User: A lysine on a target helix sits between two nanobody aspartates in this modelled complex. The target is a winged helix-turn-helix domain-containing protein from Moraxella.

Target: MNTLDSYKALILAYLKTGATLEPMTALNLWGCWSLSQRITELKQDGYPIQSRMTTAPSGKRHAIYWIEPSDITKLTGVMA

Starting nanobody: EVQLQESGGGLVQAGGSLRLSCAASGSLASYDIFGWYRQAPGKQREVVAVIVTGGPPQYVDSVKGRFTISRDNAKNTVYLQMNSLKPEDTAVYYCNVDSLRDIAADEWGKGTLVTVSS

This is the structural model for those sequences.
């Protein structure tokens, strides 16, 4: 696996907990500057990742990402 | 398709160590993501440690330097060495195996309880 696949795996592991993920979190946790690109790839692989735009305290807009609890249950067999 | 069974949990005093094992019922060769998660009472499950085949292990900040994920491919076993344990590490710990190449690959263990007393 290459470095980009490693980021995809970490993002997937995080999203499988039901937590929401934003660009600063991915940067702080893993040094991943490219969250939106990795999310696009995961969606292309079939993962049901949702997104919405939000506004940081600085006024800068960014996406946040998650997988719905019902979809987590379908993917993992574990009630979210 | 494999079944996962965690072991090695228990009660330990703060500062102590535990080694968790996750034994698979069969080969792990088709999986490329291996992880440990934990869930404290009343809290959301969280990632503790993940290793992707060919990449370095990754940890949540609260356990870096204290926990080590490793694998023994010959035994189809994943480990979590936990040192310098703190009461806030108290949780049920779950093993997970998965693959980026197969969305249906995800498998979880039933969990092992770790209680860290002060």
């Amino acid at each position: 696996m290459n470095t980009l696949d490693s980021y995809k795996a970490l993002i997937l592991a995080y999203l499988k907990t039901g937590a929401t993920l934003e660009p600063m979190t991915a940067l702080n946790l893993w040094g991943c500057w490219s969250l939106s690109q990795r999310i696009t790839e995961l969606k292309q692989d079939g993962y049901p990742i949702q997104s919405r735009m939000t506004t940081a305290p600085s006024g800068k807009r960014h996406a946040i990402y998650w997988i719905e609890p019902s979809d987590i249950t379908k993917l993992t067999g574990v009630m979210a | 398709e494999v079944q996962l069974q965690e072991s090695g949990g228990g009660l330990v005093q703060a500062g102590g160590s535990l080694r968790l094992s996750c034994a698979a019922s069969g080969s792990l060769a088709s999986y490329d993501i291996f992880g440990w998660y934990r869930q404290a009472p009343g809290k959301q499950r969280e990632v503790v440690a993940v290793i992707v085949t060919g990449g370095p292990p990754q940890y949540v900040d609260s356990v870096k330097g204290r926990f080590t994920i490793s694998r023994d491919n010959a035994k189809n076993t994943v480990y979590l060495q936990m040192n310098s344990l703190k009461p806030e590490d108290t949780a049920v710990y779950y093993c997970n195996v998965d693959s980026l190449r197969d969305i249906a690959a995800d498998e979880w263990g039933k969990g092992t309880l770790v209680t860290v007393s002060s």

How do they meet?

Reply: That lysine, target Lys16, forms salt bridges with binder Asp98 and Asp106 in CDR3. The binder's CDR1 and CDR2 cover target Met1, Ala9 and Leu10, while its framework lies against target Ala13 and Thr17. Numbering is sequential along each chain, not by an antibody scheme. However plausible, all structures and binding effects here are computed, not measured.

User: What does the first round, I33W+G54I, do?

Reply: The calculation strongly disfavors it. Binder Ile33 in CDR1 rests on target Ala9, and Gly54 in CDR2 grazes target Met1. The variant has no reliable placement. Crowding is plausible, but either substitution could be responsible.

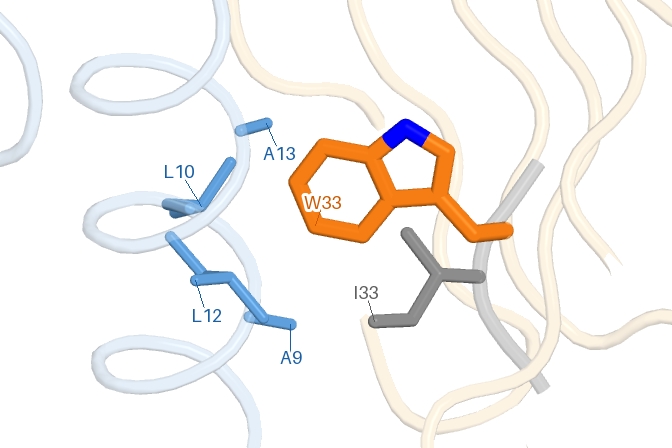
I33W beside target Ala9, Leu10, Leu12 and Ala13, with the old side chain gray, the new one orange and target residues blue. Only one of the repeated predictions is pictured each time, with dashes for its possible hydrogen bonds; a bond that most other predictions lack is treated as absent in the text.

User: And I103Y, in CDR3?

Reply: It scores far below the start. The isoleucine fits against target Gly46, Tyr47 and Leu75, whereas tyrosine yields no convincing complex. Its long, rigid ring may not fit this patch.

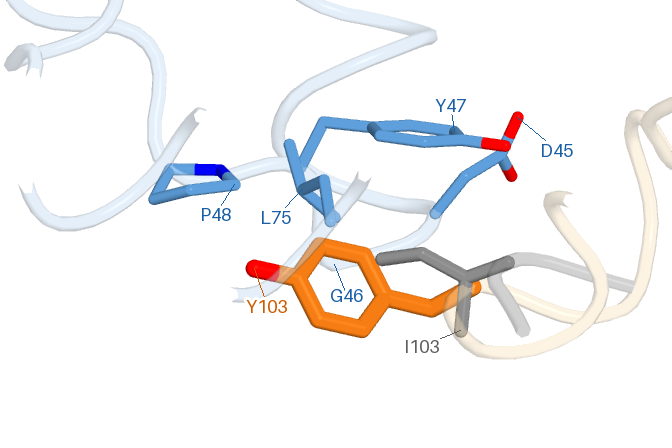
I103Y near target Gly46, Tyr47 and Leu75.

User: What about I33T+V52T?

Reply: The pair is predicted to be advantageous and becomes the current lead. Binder Thr33 still packs against target Ala9. In CDR2, Thr52 keeps valine's contact with target Met1 and adds a hydrogen bond to target Ser6. Threonine offers a hydroxyl on a valine-like shape, which may suit this partly polar spot, though the round cannot separate the substitutions. Binder Gln58 also gains contact with target Trp30.

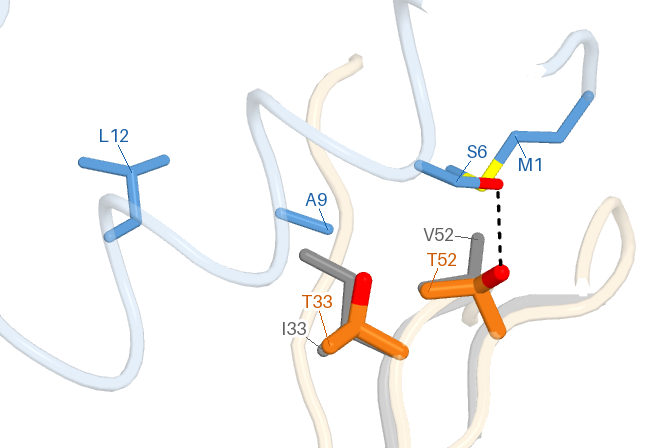
I33T+V52T with target Met1, Ser6 and Ala9.

User: With both threonines carried forward, how does D106I fare?

Reply: A much weaker binder is expected. Binder Asp106 pairs with target Lys16 and leans on target Thr76. Isoleucine cannot form that salt bridge, which may be why no dependable binding arrangement emerges.

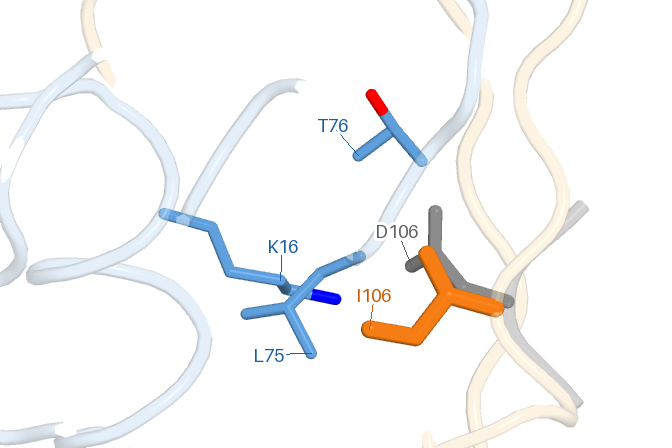
D106I beside target Lys16, Leu75 and Thr76.

User: What happens with L100K?

Reply: It underperforms badly in silico. This CDR3 leucine nestles among target Met1, Asp5, Lys8 and Ala9, and the variant cannot be placed with confidence. Lysine might pair with target Asp5, but partly burying its charge near target Lys8 probably costs more.

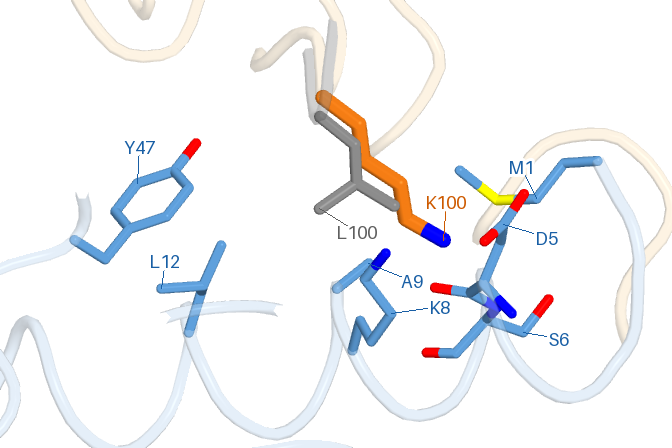
L100K laid onto the earlier design's pose, among target Met1, Asp5, Lys8 and Ala9.

User: And T53W, in CDR2?

Reply: It scores far below the current lead. Threonine only brushes target Met1, and tryptophan finds no lasting partner. Binder Ser99 gains a backbone hydrogen bond to target Tyr47, so the contacts leave the drop unexplained.

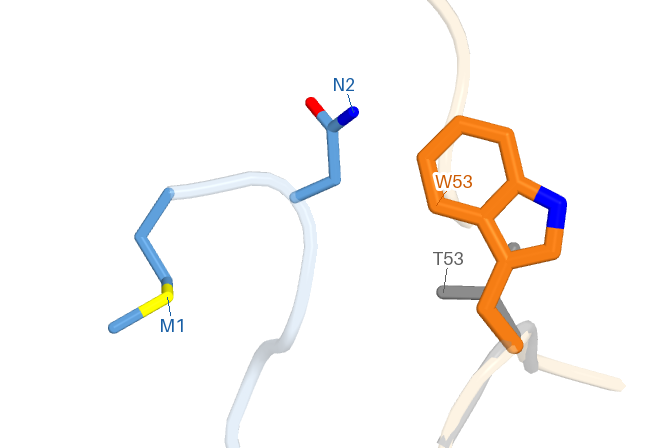
T53W near target Met1 and Asn2.

User: How about Q58L+I103P?

Reply: Together they are predicted to be very damaging. In CDR2, Leu58 keeps target Leu10 but trades target Trp30 for Ser6 and Tyr7. Binder Pro103 touches target Gly46 and Tyr47 but loses Leu75. Either lost hydrophobic contact could matter, as could proline's constraint on the loop.

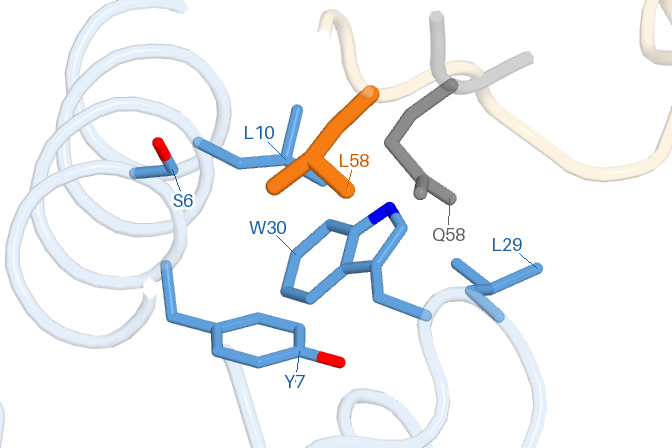
Q58L with target Ser6, Tyr7, Leu10 and Trp30.

User: What does D106V give?

Reply: It is heavily disfavored by the calculation, with no trustworthy complex. Valine is closer to aspartate in size than isoleucine is, yet likewise offers target Lys16 no countercharge.

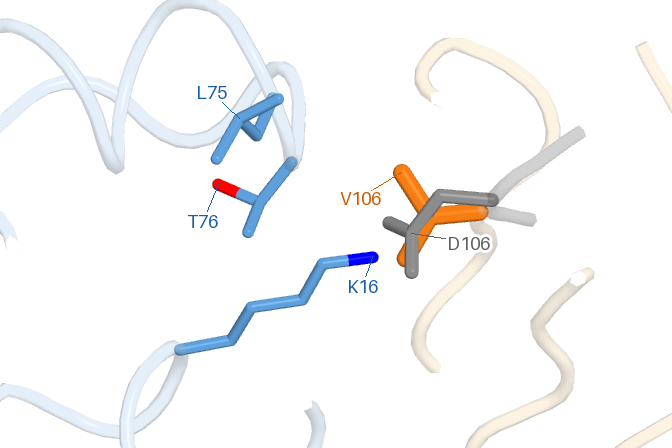
D106V beside target Lys16, Leu75 and Thr76.

User: And D32E+Y59F?

Reply: This pair scores far below the current lead. Binder Asp32 in CDR1 lies against target Met1, while Tyr59 in CDR2 has no persistent target contact. The variant's placement is uncertain, and the contacts do not explain why such conservative changes cost so much.

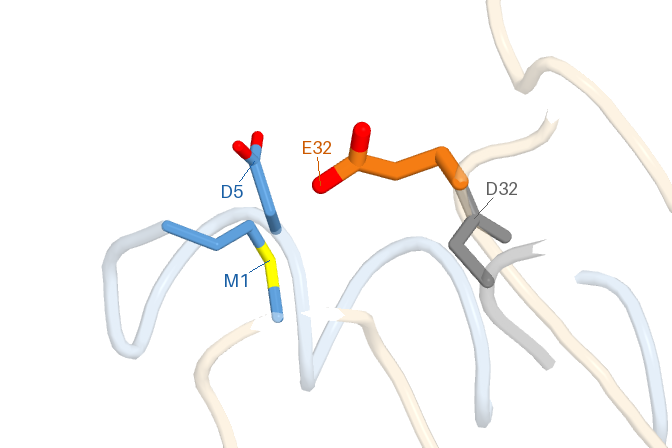
D32E near target Met1 and Asp5.

User: What about D106W?

Reply: It is expected to be a far weaker binder, and no clear binding mode appears. A broad aromatic surface apparently cannot replace the salt bridge to target Lys16.

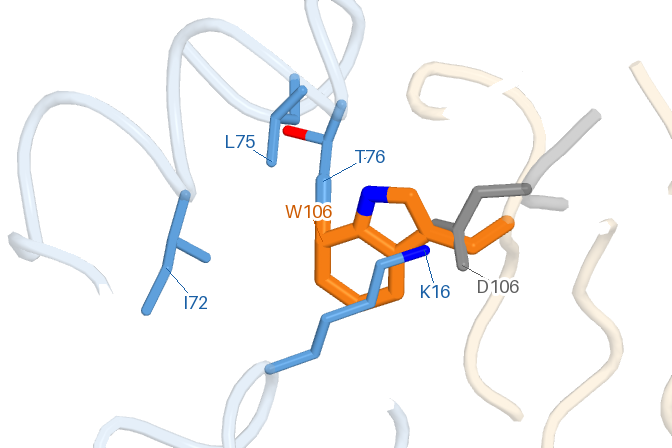
D106W with target Lys16, Ile72, Leu75 and Thr76.

User: How does I103V compare?

Reply: It underperforms in silico. The current lead's isoleucine touches target Tyr47 and Leu75. Valine, a carbon shorter, touches target Gly46 and Tyr47 but misses Leu75, suggesting that reach matters. Binder Tyr37 also loses its hydrogen bond to the backbone of target Ala13.

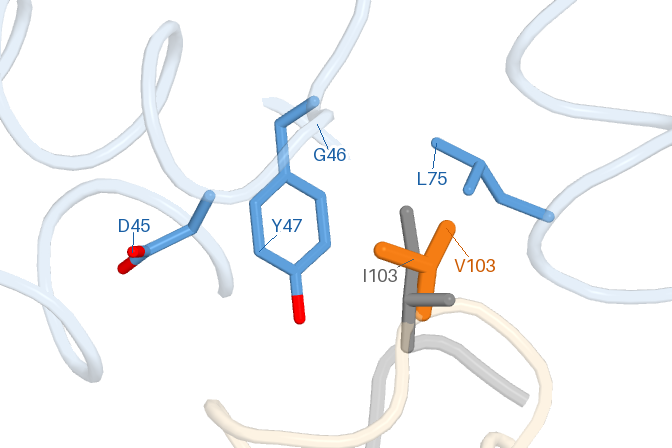
I103V near target Gly46, Tyr47 and Leu75.

User: And G55S, in CDR2?

Reply: The calculation disfavors it by a wide margin. Glycine skims target Ser6 and serine hydrogen-bonds to it, but binder Tyr37 loses its bond to target Ala13, and binder Gln58 leaves target Trp30. The local gain may come at the price of a shifted interface.

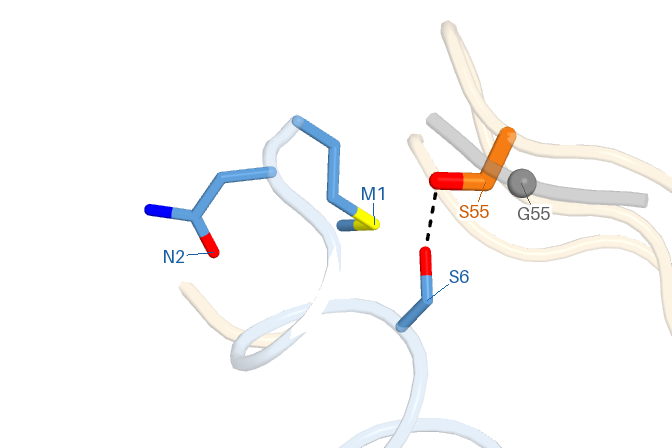
G55S beside target Met1, Asn2 and Ser6.

User: What does T33A do?

Reply: It is predicted to be highly damaging. Alanine hardly reaches target Ala9, where threonine sits snugly, and packing against target Thr17, Gly18 and Trp30 is lost elsewhere. The position seems to need more than a methyl group.

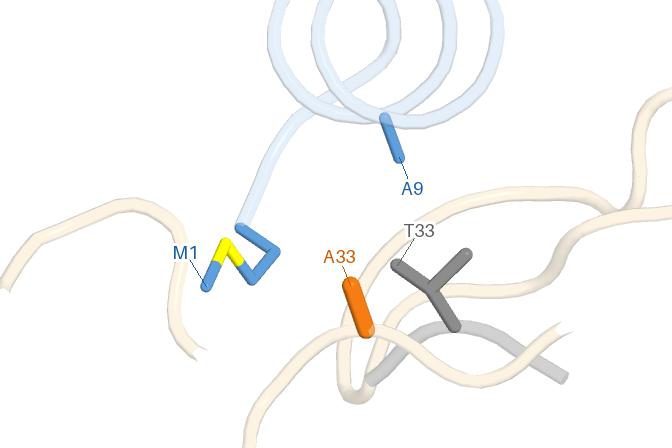
T33A with target Met1 and Ala9.

User: And T33V?

Reply: Valine scores below threonine. It preserves contact with target Ala9, but binder Tyr37 loses its bond to target Ala13, and binder Gln58 its contact with target Trp30. Since the shapes are similar, the hydroxyl seems useful, although it shows no hydrogen bond to the target.

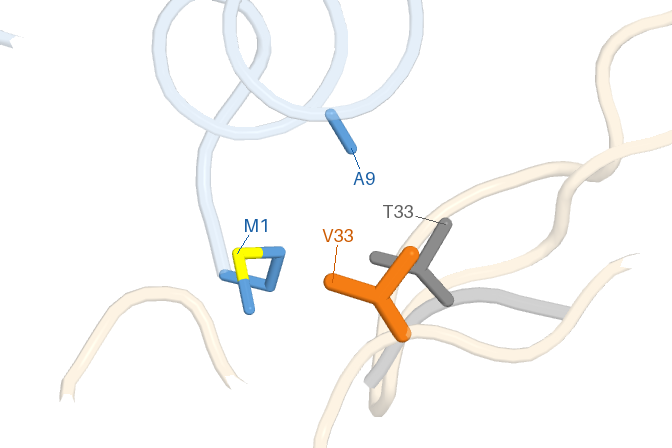
T33V with target Met1 and Ala9.

User: How does the round with Q58F+D106T go?

Reply: It underperforms greatly in silico. Binder Phe58 keeps target Leu10 and Trp30 and adds Leu29. Binder Thr106 retains target Thr76 but loses the salt bridge to Lys16. The other Asp106 substitutions make the missing charge the likelier cause, though this pair does not isolate it.

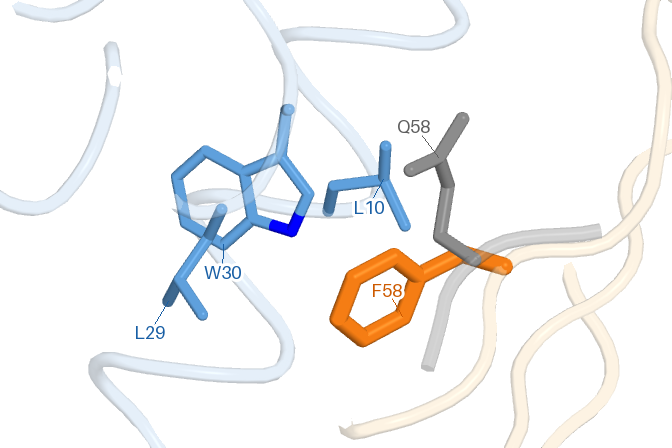
Q58F against target Leu10, Leu29 and Trp30.

User: What about T52N+Y59I?

Reply: A weaker binder is expected. Binder Asn52 moves onto target Asp5 and Ala9, giving up threonine's contact with target Met1 and its hydrogen bond to Ser6. Binder position 59 still has no steady partner. The lost bond may matter, but an indirect effect of Ile59 remains possible.

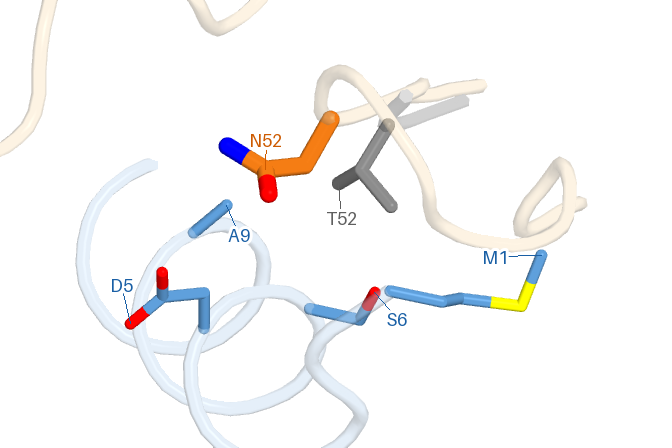
T52N among target Met1, Asp5, Ser6 and Ala9.

User: And Q58Y?

Reply: It outperforms the current lead in silico and is carried forward. Like glutamine, tyrosine touches target Leu10 and Trp30, but its ring probably covers these hydrophobic side chains more fully. Binder Ile103 also regains target Gly46, while binder Gln44 loses packing against target Gly18.

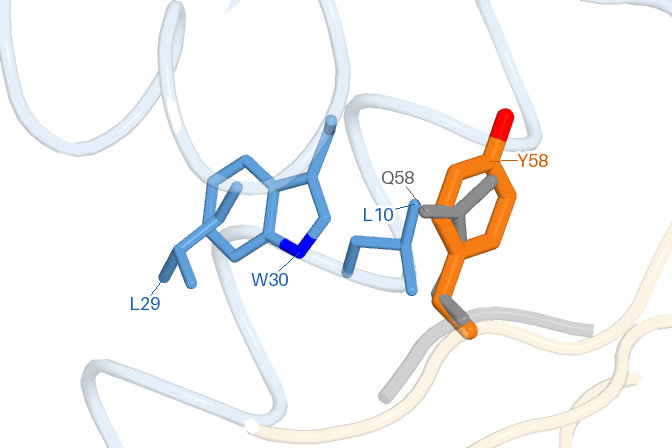
Q58Y against target Leu10, Leu29 and Trp30.

User: What does I103D do on that background?

Reply: It is disfavored by the calculation. Aspartate keeps target Tyr47 but loses Gly46 and Leu75. A short, charged side chain seems poorly matched to this largely nonpolar patch.

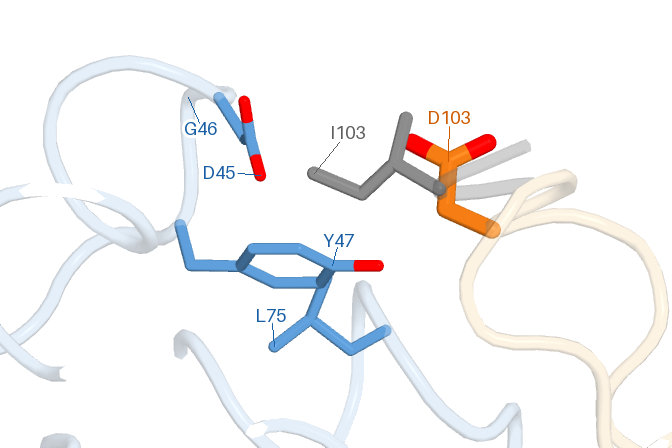
I103D near target Asp45, Gly46, Tyr47 and Leu75.

User: And D32S+L100Y?

Reply: The pair scores far below the current lead. Binder Ser32 only grazes target Met1, against which aspartate packs. Binder Tyr100 keeps leucine's neighbors and hydrogen-bonds to target Asp5, with a backbone hydrogen bond to target Tyr47. Binder Arg101 gains a salt bridge to target Asp5, while binder Ile103 loses target Gly46. These contacts do not readily explain so large a drop, and neither substitution can be singled out.

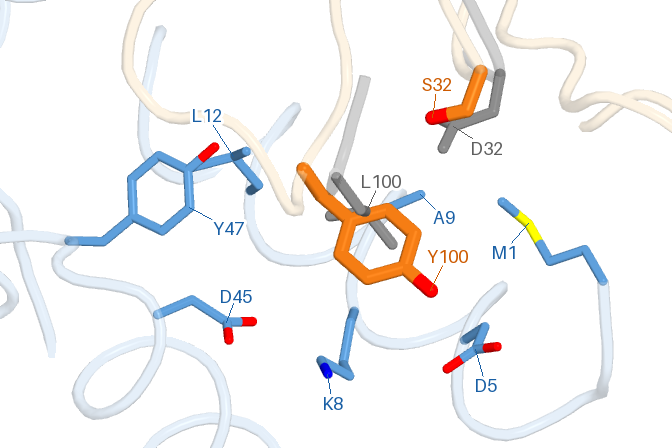
D32S+L100Y among target Met1, Asp5, Lys8, Ala9 and Tyr47.

User: Which design comes out best overall?

Reply: The one carrying I33T+V52T+Q58Y. It is expected to be a much stronger binder than the start, and its interface is predicted with confidence.

Final nanobody: EVQLQESGGGLVQAGGSLRLSCAASGSLASYDTFGWYRQAPGKQREVVAVITTGGPPYYVDSVKGRFTISRDNAKNTVYLQMNSLKPEDTAVYYCNVDSLRDIAADEWGKGTLVTVSS

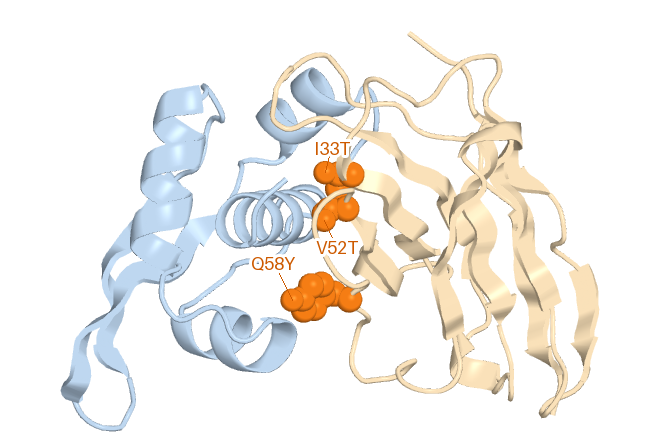
The whole final complex, with the target pale blue, the binder pale orange and the I33T+V52T+Q58Y side chains as orange spheres.

User: What does this target want from a binder?

Reply: The predictions favor negative charge around target Lys16, which binder Asn96, Asp98 and Asp106 surround. Only Asp106 is varied here, and every design replacing it is strongly disfavored.

They also favor closely fitted hydrophobic packing: binder Leu100 among target Met1, Lys8 and Ala9, binder Ile103 spanning target Tyr47 and Leu75, and binder Tyr58 over target Leu10 and Trp30. Near the target's N-terminus, compact side chains with a hydroxyl are preferred, with binder Thr33 on target Ala9 and binder Thr52 bonded to target Ser6. The unvaried framework completes the interface, with binder Tyr37 and Gln44 bonding to the target backbone and binder Trp108 resting on target Thr76 and Val78.

The predictions argue against removing the charge at binder position 106, putting lysine at 100, shrinking 33 to alanine, or making 103 shorter, aromatic or charged. An extra hydrogen bond is not enough by itself, especially when existing contacts are lost elsewhere.